# Designing an antibody against a molybdopterin synthase sulfur carrier subunit

How can an antibody grip a surface rich in carboxylates, which must give up their water when buried? That is the problem posed by this site on the molybdopterin synthase sulfur carrier subunit from Chloroflexota, where acidic and polar loops border strands with a few hydrophobic side chains. All structures and effects here come from computation, and none from experiment.

Target sequence: MAIVFVPYALRKYCEDKNIVEISGKTLGELIDNLESRYPGTKAHLLEEGSIKPGVAAVVNHTTTRKGLLEKIDDDSEIHFINAVSGGSI

Starting antibody Fv: VH: EVQLQQSGPELEKPGASVKISCMASGYTSISKNSNWVKQSNGKSLEWIGNIWLNNGGTRYNQKFKDKATLTVDKSSSTAYMQLKSLTSEDSAVYYCARYERGGGSLLGFDYWGQGTSVTVSS VL: DIVMTQSPATLSVTPGDRVSLSCRASQSLSNGVHWYQQKSHESPRLLIKYNLQTGIPSRFSGSGSGSDFTLSINSVEPEDVGVYYCQNVGELPITFGSGTKLEIK

The two are predicted to dock like this:
């Protein structure tokens, strides 16, 4: 399973954990599995089927170029950060 | 079995640079995220940063951002750490360390290199 | 940075003793801590992940929550001599405690 670093704004949905393990072969699948395990998380990350404006997904210290199609490995580390000033993630 | 093999001991003058290597051998069930740890005075442990072998992406402990540079050679799966502008405070044992792939690693260092001693003469 | 405070600095015991090593974080760690054992002239060895035991003698156990964590050794054996470190889980930078040295009297 990949490691997701939970942004501060989402920790209340994740039992106050800083990191969680979530499975998925792509970033999209991983976010769906995150929502299934921790309801309420997906709405903070996606808008209309894509990553929200103002959120950047970082996979293995590299900002994703393929968005939700980005491949995830079982040793991957996922961060969600503010892409521009203003977001609460 | 999996081993992390580090380059040998270094003796350097103040102001010099040193480059330490770390290469995995054996079965490749380990994480592609190569971590580096400094052990000072045979006890104090400090995380320096890490690098992904597949994309070269780095993260540094802010304390070491201007001291250490992490790089990779993807073809040999070898991680490198360069320490610059050496002072006596850089005298330490330096380890590379990695997580096991999958299986609830939670950032636990399952695998450690043998350590590389760096001595900076005063 | 999370400061990890370990006590005691040195613990001298007799084989068969039950011992506890303390680790306190400067803030709450919802993901807990990892514990490492380092024997003389060796690299650290991951002993307990996030208070879970994996591939180690059953006499070792991890416990605690919030900011206070404990490594327990039910019945100390001579091979347990070494330094024990805790590591924060879930916060960056990764930080370690100063270590507890376990000695046999």
């Amino acid at each position: 399973m990949a490691i997701v670093f939970v942004p501060y704004a989402l920790r209340k949905y994740c039992e106050d954990k800083n990191i969680v393990e979530i499975s998925g072969k792509t970033l999209g699948e991983l976010i769906d599995n995150l929502e299934s395990r921790y309801p309420g998380t997906k709405a903070h990350l996606l808008e209309e089927g894509s990553i929200k404006p103002g959120v950047a997904a970082v996979v293995n210290h590299t900002t994703t170029r393929k968005g939700l199609l980005e491949k995830i490995d079982d040793d991957s580390e996922i961060h969600f950060i503010n892409a521009v000033s203003g977001g609460s993630i | 079995e999996v081993q992390l093999q580090q380059s040998g001991p270094e003796l350097e003058k103040p102001g010099a640079s040193v480059k330490i290597s770390c290469m995995a051998s054996g079965y490749t069930s380990i994480s592609k995220n190569s971590n580096w740890v400094k052990q000072s005075n045979g006890k104090s442990l400090e995380w320096i940063g890490n690098i992904w072998l597949n994309n070269g992406g780095t993260r540094y402990n802010q304390k070491f951002k201007d001291k250490a540079t992490l790089t990779v050679d993807k073809s040999s799966s070898t991680a490198y750490m360069q320490l610059k502008s050496l002072t006596s405070e850089d005298s330490a044992v330096y380890y590379c360390a990695r997580y096991e792939r999958g299986g609830g690693s939670l950032l636990g260092f399952d695998y450690w290199g043998q350590g590389t001693s760096v001595t900076v003469s005063s | 940075d999370i400061v990890m405070t370990q006590s005691p600095a040195t613990l001298s015991v007799t084989p068969g003793d039950r011992v506890s090593l303390s680790c306190r974080a400067s803030q709450s760690l919802s993901n807990g801590v990892h514990w490492y054992q380092q024997k003389s002239h060796e690299s650290p060895r991951l002993l307990i992940k996030y208070n879970l035991q994996t591939g180690i003698p059953s006499r070792f156990s991890g416990s605690g929550s919030g900011s206070d964590f404990t490594l327990s050794i039910n019945s100390v054996e001579p091979e347990d001599v070494g330094v024990y470190y805790c590591q924060n889980v879930g916060e960056l930078p990764i930080t370690f405690g100063s270590g507890t040295k376990l000695e046999i009297k």

The prefixes H: and L: mark the antibody's heavy and light chains, each numbered sequentially. Unprefixed residues belong to the target, so H61 is a target histidine. Each candidate is made from and compared with the baseline, the best design so far.

## 1. H:S31V/H:R59L/H:Y99T/H:G102E

What happens when all three heavy-chain CDRs change together?

Prediction: Computed affinity falls sharply, and the complex cannot be modelled reliably. In the baseline, H:S31 hydrogen-bonds to D75, H:R59 rests against H61, H:Y99 grazes E77, and H:G102 bonds backbone to backbone with D74. Valine lacks serine's hydroxyl, and glutamate beside D74 could be repelled, but no mutation can be singled out.

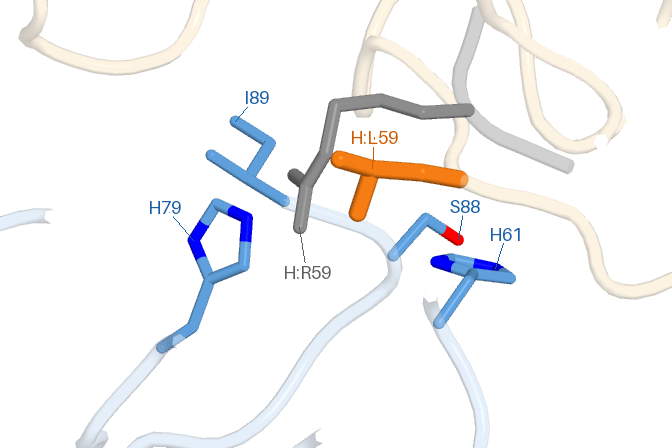
H:R59L near target H61, H79, S88 and I89, with the old side chain gray, the new one orange and target residues blue. Each close-up shows one of several predicted models, with close polar atoms joined by dashes; some don't hold up in repeat predictions, and the text doesn't count them.

## 2. L:V89W

What does tryptophan do at this CDR-L3 position?

Prediction: A steep fall in predicted affinity follows, with no trustworthy pose. L:V89 only brushes I19. The large indole may crowd the target or the antibody's own loops, although no contacts are available to confirm this.

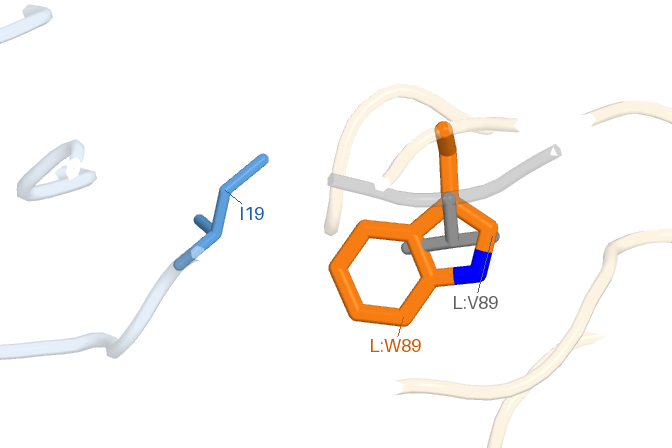
L:V89W near target I19.

## 3. H:G57D

How does an aspartate fare in CDR-H2?

Prediction: Modelled affinity falls. H:G57 lies lightly against N60, H61 and T62, whereas aspartate hydrogen-bonds to N60. Other contacts shift: H:R59 gains a salt bridge with E77, but H:N50 and H:W52 lose their hydrogen bonds to H61. Losing that hold on the histidine may outweigh the gains.

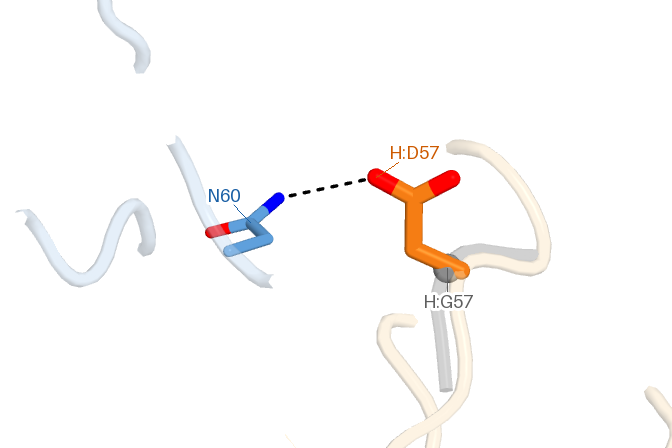
H:G57D near target N60, with the old binder laid onto the new pose.

## 4. H:N33Y

What comes of exchanging a small CDR-H1 amide for an aromatic ring?

Prediction: Predicted affinity rises, and this candidate becomes the baseline. H:N33 hydrogen-bonds to E77; tyrosine instead bonds to N60 and lies against N60, H61, S76 and E77. H:N50 picks up a bond to E77, while H:W52 trades its H61 and E77 contacts for D73. Tyrosine probably suits this polar patch by covering more surface while still offering a hydrogen bond.

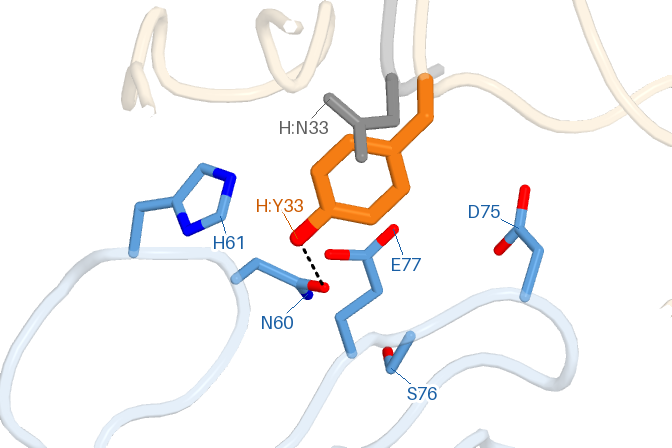
H:N33Y among target N60, H61, D75, S76 and E77.

## 5. H:L107R

What does a positive charge do in place of this CDR-H3 leucine?

Prediction: Affinity is predicted to fall. H:L107 covers the hydrophobic trio I3, F5 and I19. Arginine keeps I3, leans on D75 and bonds to the backbone of M1, D75 and S76, but forms no salt bridge. In this pose, those bonds apparently do not repay leaving F5 and I19.

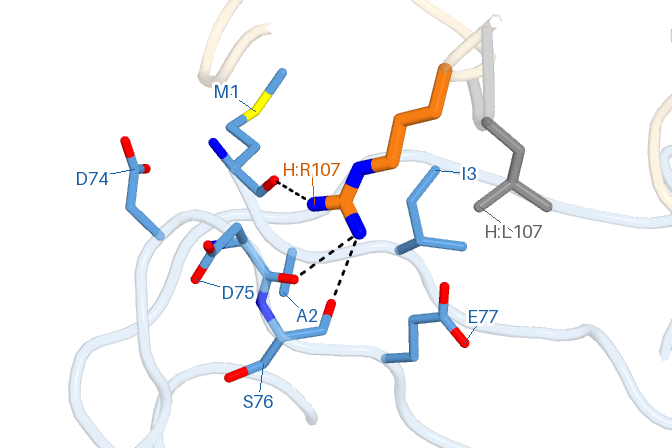
H:L107R with target M1, A2, I3 and D74 through E77.

## 6. H:W52S

What follows when the CDR-H2 tryptophan becomes serine?

Prediction: The computed affinity falls a long way, and the binding pose becomes uncertain. H:W52 sits against N60, D73 and D75. Serine is probably too short to span the loops that carry them.

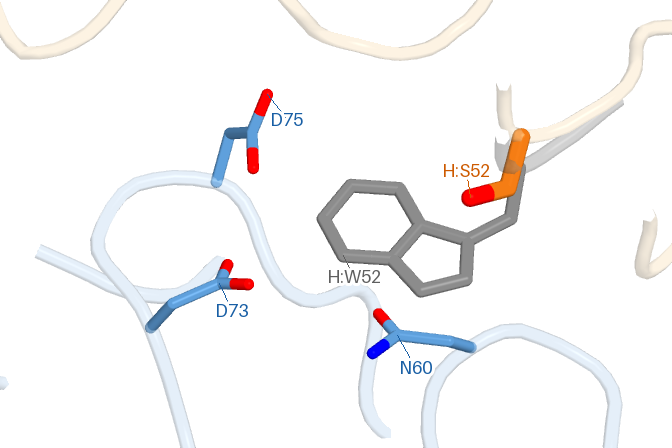
H:W52S near target N60, D73 and D75.

## 7. H:I30R/H:Y33V/H:G103R/L:G90V

How do two arginines and two valines fare together?

Prediction: They bring a large fall in expected affinity and leave no dependable model. Three of the replaced residues make only glancing contact: H:I30 with D75, H:G103 with M1 and E21, and L:G90 with F5, N18 and I19. Valine cannot reproduce the reach of H:Y33 or its bond to N60, making that mutation a suspect, though it is not isolated.

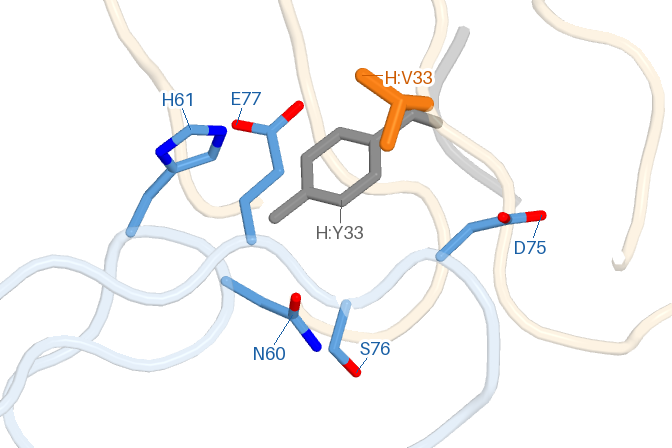
H:Y33V near target N60, H61, D75, S76 and E77.

## 8. H:W52Y

How does tyrosine compare with tryptophan here?

Prediction: With tyrosine, modelled affinity rises, and the mutation joins H:N33Y in the baseline. The ring still lies against N60 and D75, and the residue now hydrogen-bonds to D73 and D75. H:N50 loses its bond to E77, and H:R101 its packing against D75. Together with the serine result, this suggests a need for a ring, preferably one bearing a donor that can reach the aspartates.

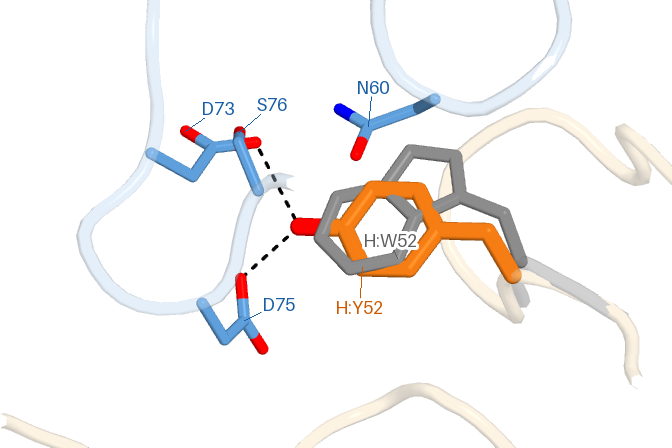
H:W52Y with target N60, D73, D75 and S76.

## 9. H:L107R

How does this arginine behave with H:Y52 in place?

Prediction: Once again, predicted affinity falls. Arginine leaves F5 and I19, touches I3 and D75, and bonds to the backbone of M1, D74, D75 and S76. H:Y52 loses its packing against D75, and H:G104 its bond to E21. The charge again finds no salt bridge, which may leave the lost hydrophobic contact uncompensated.

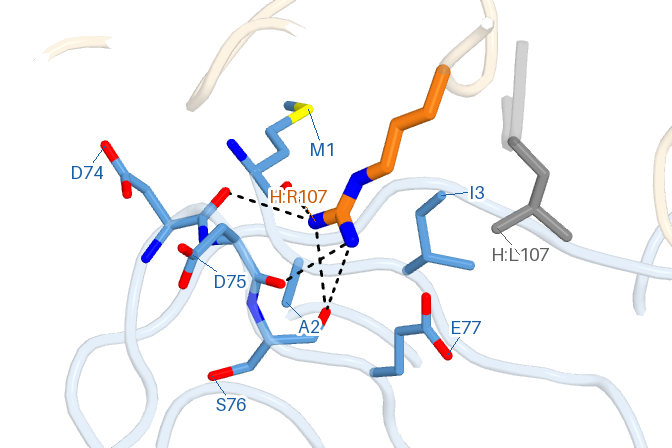
H:L107R beside target M1, A2, I3 and D74 through E77.

## 10. H:G104N

What does adding a side chain at this CDR-H3 glycine do?

Prediction: Computed affinity holds about level, and the baseline keeps glycine. Both residues hydrogen-bond to E21 through their backbone, so the added amide seems to contribute little.

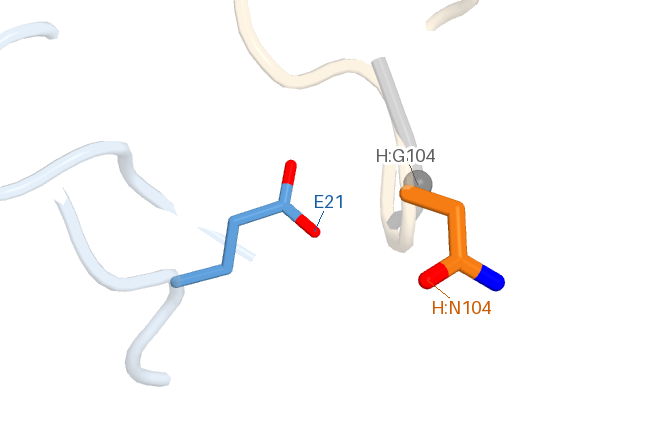
H:G104N beside target E21.

## 11. H:R59L/H:G103R/H:L107R/L:L92E

What happens when charges are rearranged across both chains?

Prediction: The combination makes predicted affinity rise, and all four mutations enter the baseline. H:L59 rests on H61 as arginine did, and H:R103 only skims E21. This time H:R107 retains both I3 and F5 and forms a salt bridge with E77. L:E92 keeps leucine's contact with F5 and adds a hydrogen bond to H79, although it sits near the like charge of E77.

Arginine's hydrocarbon stem can cover a hydrophobic patch while its tip pairs with an acid, and here it might also ease the repulsion between the glutamates. Since H:L107R alone lowers predicted affinity, its value appears to depend on its surroundings. The credit belongs to the set.

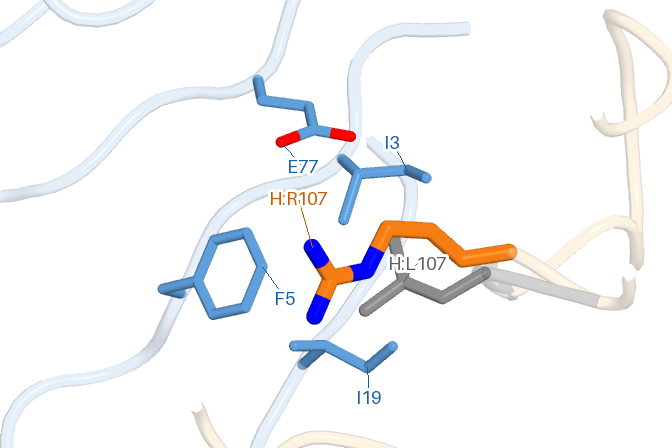
H:L107R with target I3, F5, I19 and E77.

## 12. H:Y33N

What if the original asparagine returns to CDR-H1?

Prediction: Modelled affinity falls steeply. Tyrosine's bond to N60 and its cover of N60, H61 and E77 give way to a faint touch on D75. The H:N54 bond to D73 and the H:R101 salt bridge with D74 also disappear, suggesting that the ring helps seat neighbouring loops.

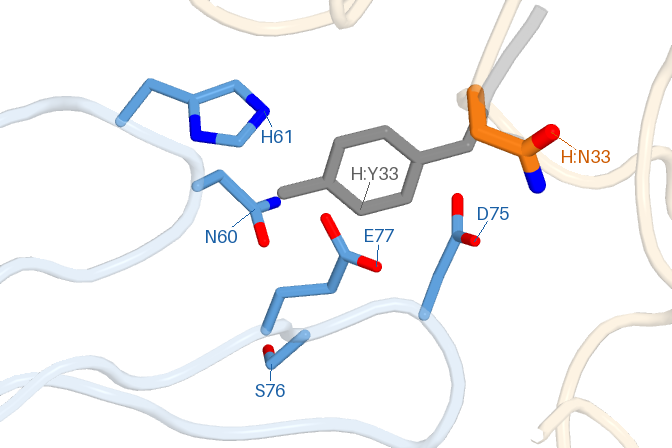
H:Y33N near target N60, H61, D75, S76 and E77.

## 13. H:N50G

What is the effect of removing this CDR-H2 side chain?

Prediction: The fall in computed affinity is large. H:N50 hydrogen-bonds to H61, while glycine makes no lasting target contact. Farther away, H:R107 loses its packing against I3 and L:S30 against D16. The asparagine may help position the whole interface, and glycine could also loosen the local backbone.

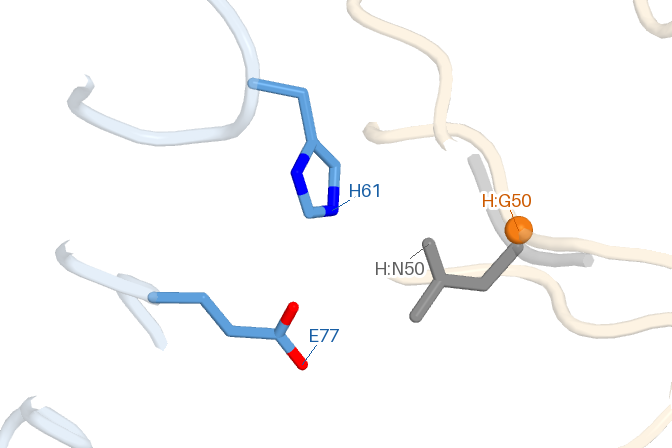
H:N50G near target H61 and E77.

## 14. H:S105G

What does the same change to glycine do in CDR-H3?

Prediction: Expected affinity barely moves, and serine stays. H:S105 bonds to E21 through both backbone and side chain, whereas glycine merely grazes it. The contacts do not explain why losing these bonds costs so little.

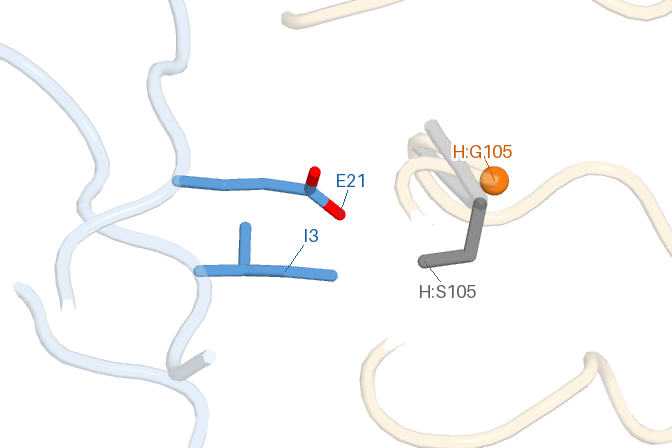
H:S105G near target I3 and E21.

## 15. H:K32L/H:Y33Q/H:R107G/L:L29F

How does the interface respond to changes in CDR-H1, CDR-H3 and CDR-L1?

Prediction: Predicted affinity falls heavily. H:L32 retains lysine's backbone bond to D75 and adds packing there. H:Q33 bonds to E77 but gives up N60 and H61, and H:G107 loses I3, F5 and the E77 salt bridge. L:F29 lacks even leucine's slight contact with N18. H:Y52 also shifts from D73 and D75 toward H61 and E77. With several anchors disturbed, the blame cannot be divided.

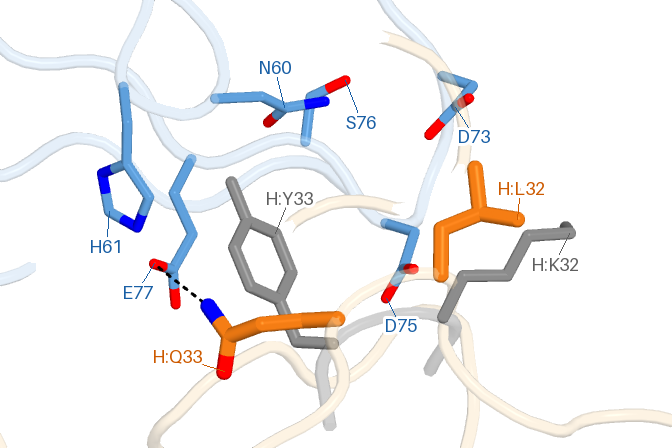
H:Y33Q and H:K32L with target N60, H61, D73, D75, S76 and E77.

## 16. H:Y33L/H:G57Y/H:R103K/H:G104Q

What if one tyrosine is removed and another introduced nearby?

Prediction: This set produces a sharp fall in modelled affinity. H:L33 still touches H61 and E77 but loses N60. H:Y57 lies against H61 and T62, while H:N55 loses its bond to T62 and H:N54 its bond to D73. H:K103 skims E21 as arginine did, and H:Q104 lacks glycine's backbone bond to it. Extra packing apparently fails to offset the lost polar contacts, though no single cause is established.

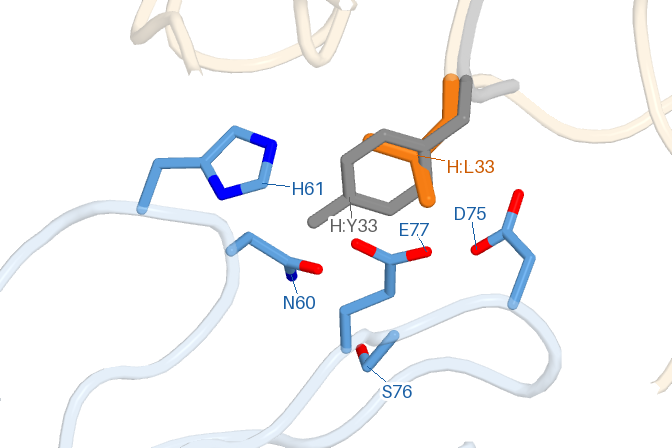
H:Y33L near target N60, H61, D75, S76 and E77.

## 17. H:Y33E/H:L59I/H:R103K/H:L106F

How does a CDR-H1 glutamate fare alongside three milder mutations?

Prediction: Affinity is computed to fall substantially. H:E33 bonds to H61 but loses N60 and presses a negative charge against E77. H:I59 preserves the H61 contact, while H:K103 drifts out of touch with E21. H:F106 keeps I19 and trades E21 for I3, F5 and E77, and the H:R101 salt bridge with D74 breaks. Repulsion and the missing tyrosine are plausible causes, but neither is tested alone here.

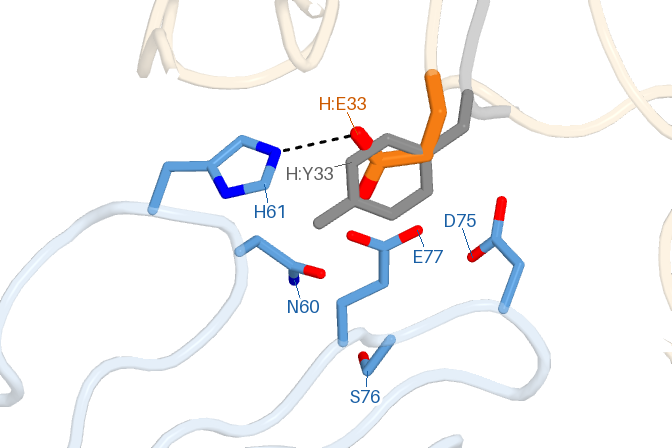
H:Y33E with target N60, H61, D75, S76 and E77.

## What does this target want from a binder?

The best design is candidate 11, carrying H:N33Y/H:W52Y/H:R59L/H:G103R/H:L107R/L:L92E. Its predicted affinity is far above that of the starting antibody, and its interface is modelled with confidence.

Final sequence: VH: EVQLQQSGPELEKPGASVKISCMASGYTSISKYSNWVKQSNGKSLEWIGNIYLNNGGTLYNQKFKDKATLTVDKSSSTAYMQLKSLTSEDSAVYYCARYERGRGSLRGFDYWGQGTSVTVSS VL: DIVMTQSPATLSVTPGDRVSLSCRASQSLSNGVHWYQQKSHESPRLLIKYNLQTGIPSRFSGSGSGSDFTLSINSVEPEDVGVYYCQNVGEEPITFGSGTKLEIK

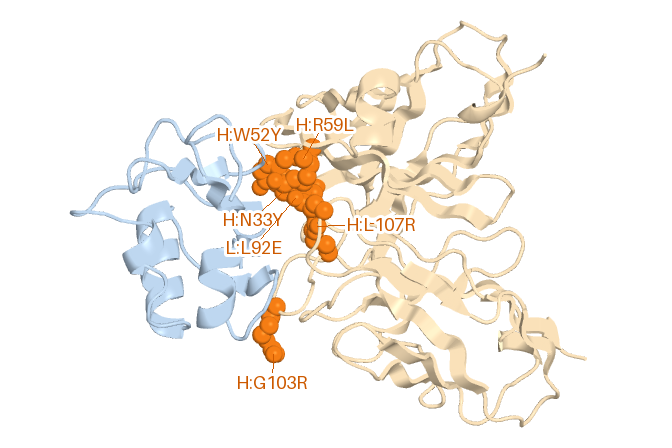
The whole final complex, with the target pale blue, the binder pale orange and side chains that differ from the start as orange spheres.

The predictions favor aromatic rings that also hydrogen-bond: H:Y33 against N60, H61 and E77, and H:Y52 against N60, D73 and D75. Beside them, the amide of H:N50 holds H61. Single mutations support all three positions.

Around that core, the model pairs H:R101 with D74 and L:E91 with R11, while H:L106 covers I19 and L:S30 and L:N31 bond to the backbone from D16 to I19. The I3 and F5 patch appears to need hydrocarbon cover from position H:107. Arginine is favored there only in the combination that includes L:E92, where it also reaches E77. Positions H:104 and H:105 tolerate the individual changes tried.

The predictions argue against shrinking H:Y33, stripping the ring from position H:52 or the side chain from H:N50, placing tryptophan at L:89 or aspartate at H:57, and introducing H:R107 alone. A new hydrogen bond is favored only if it is worth the contacts it displaces.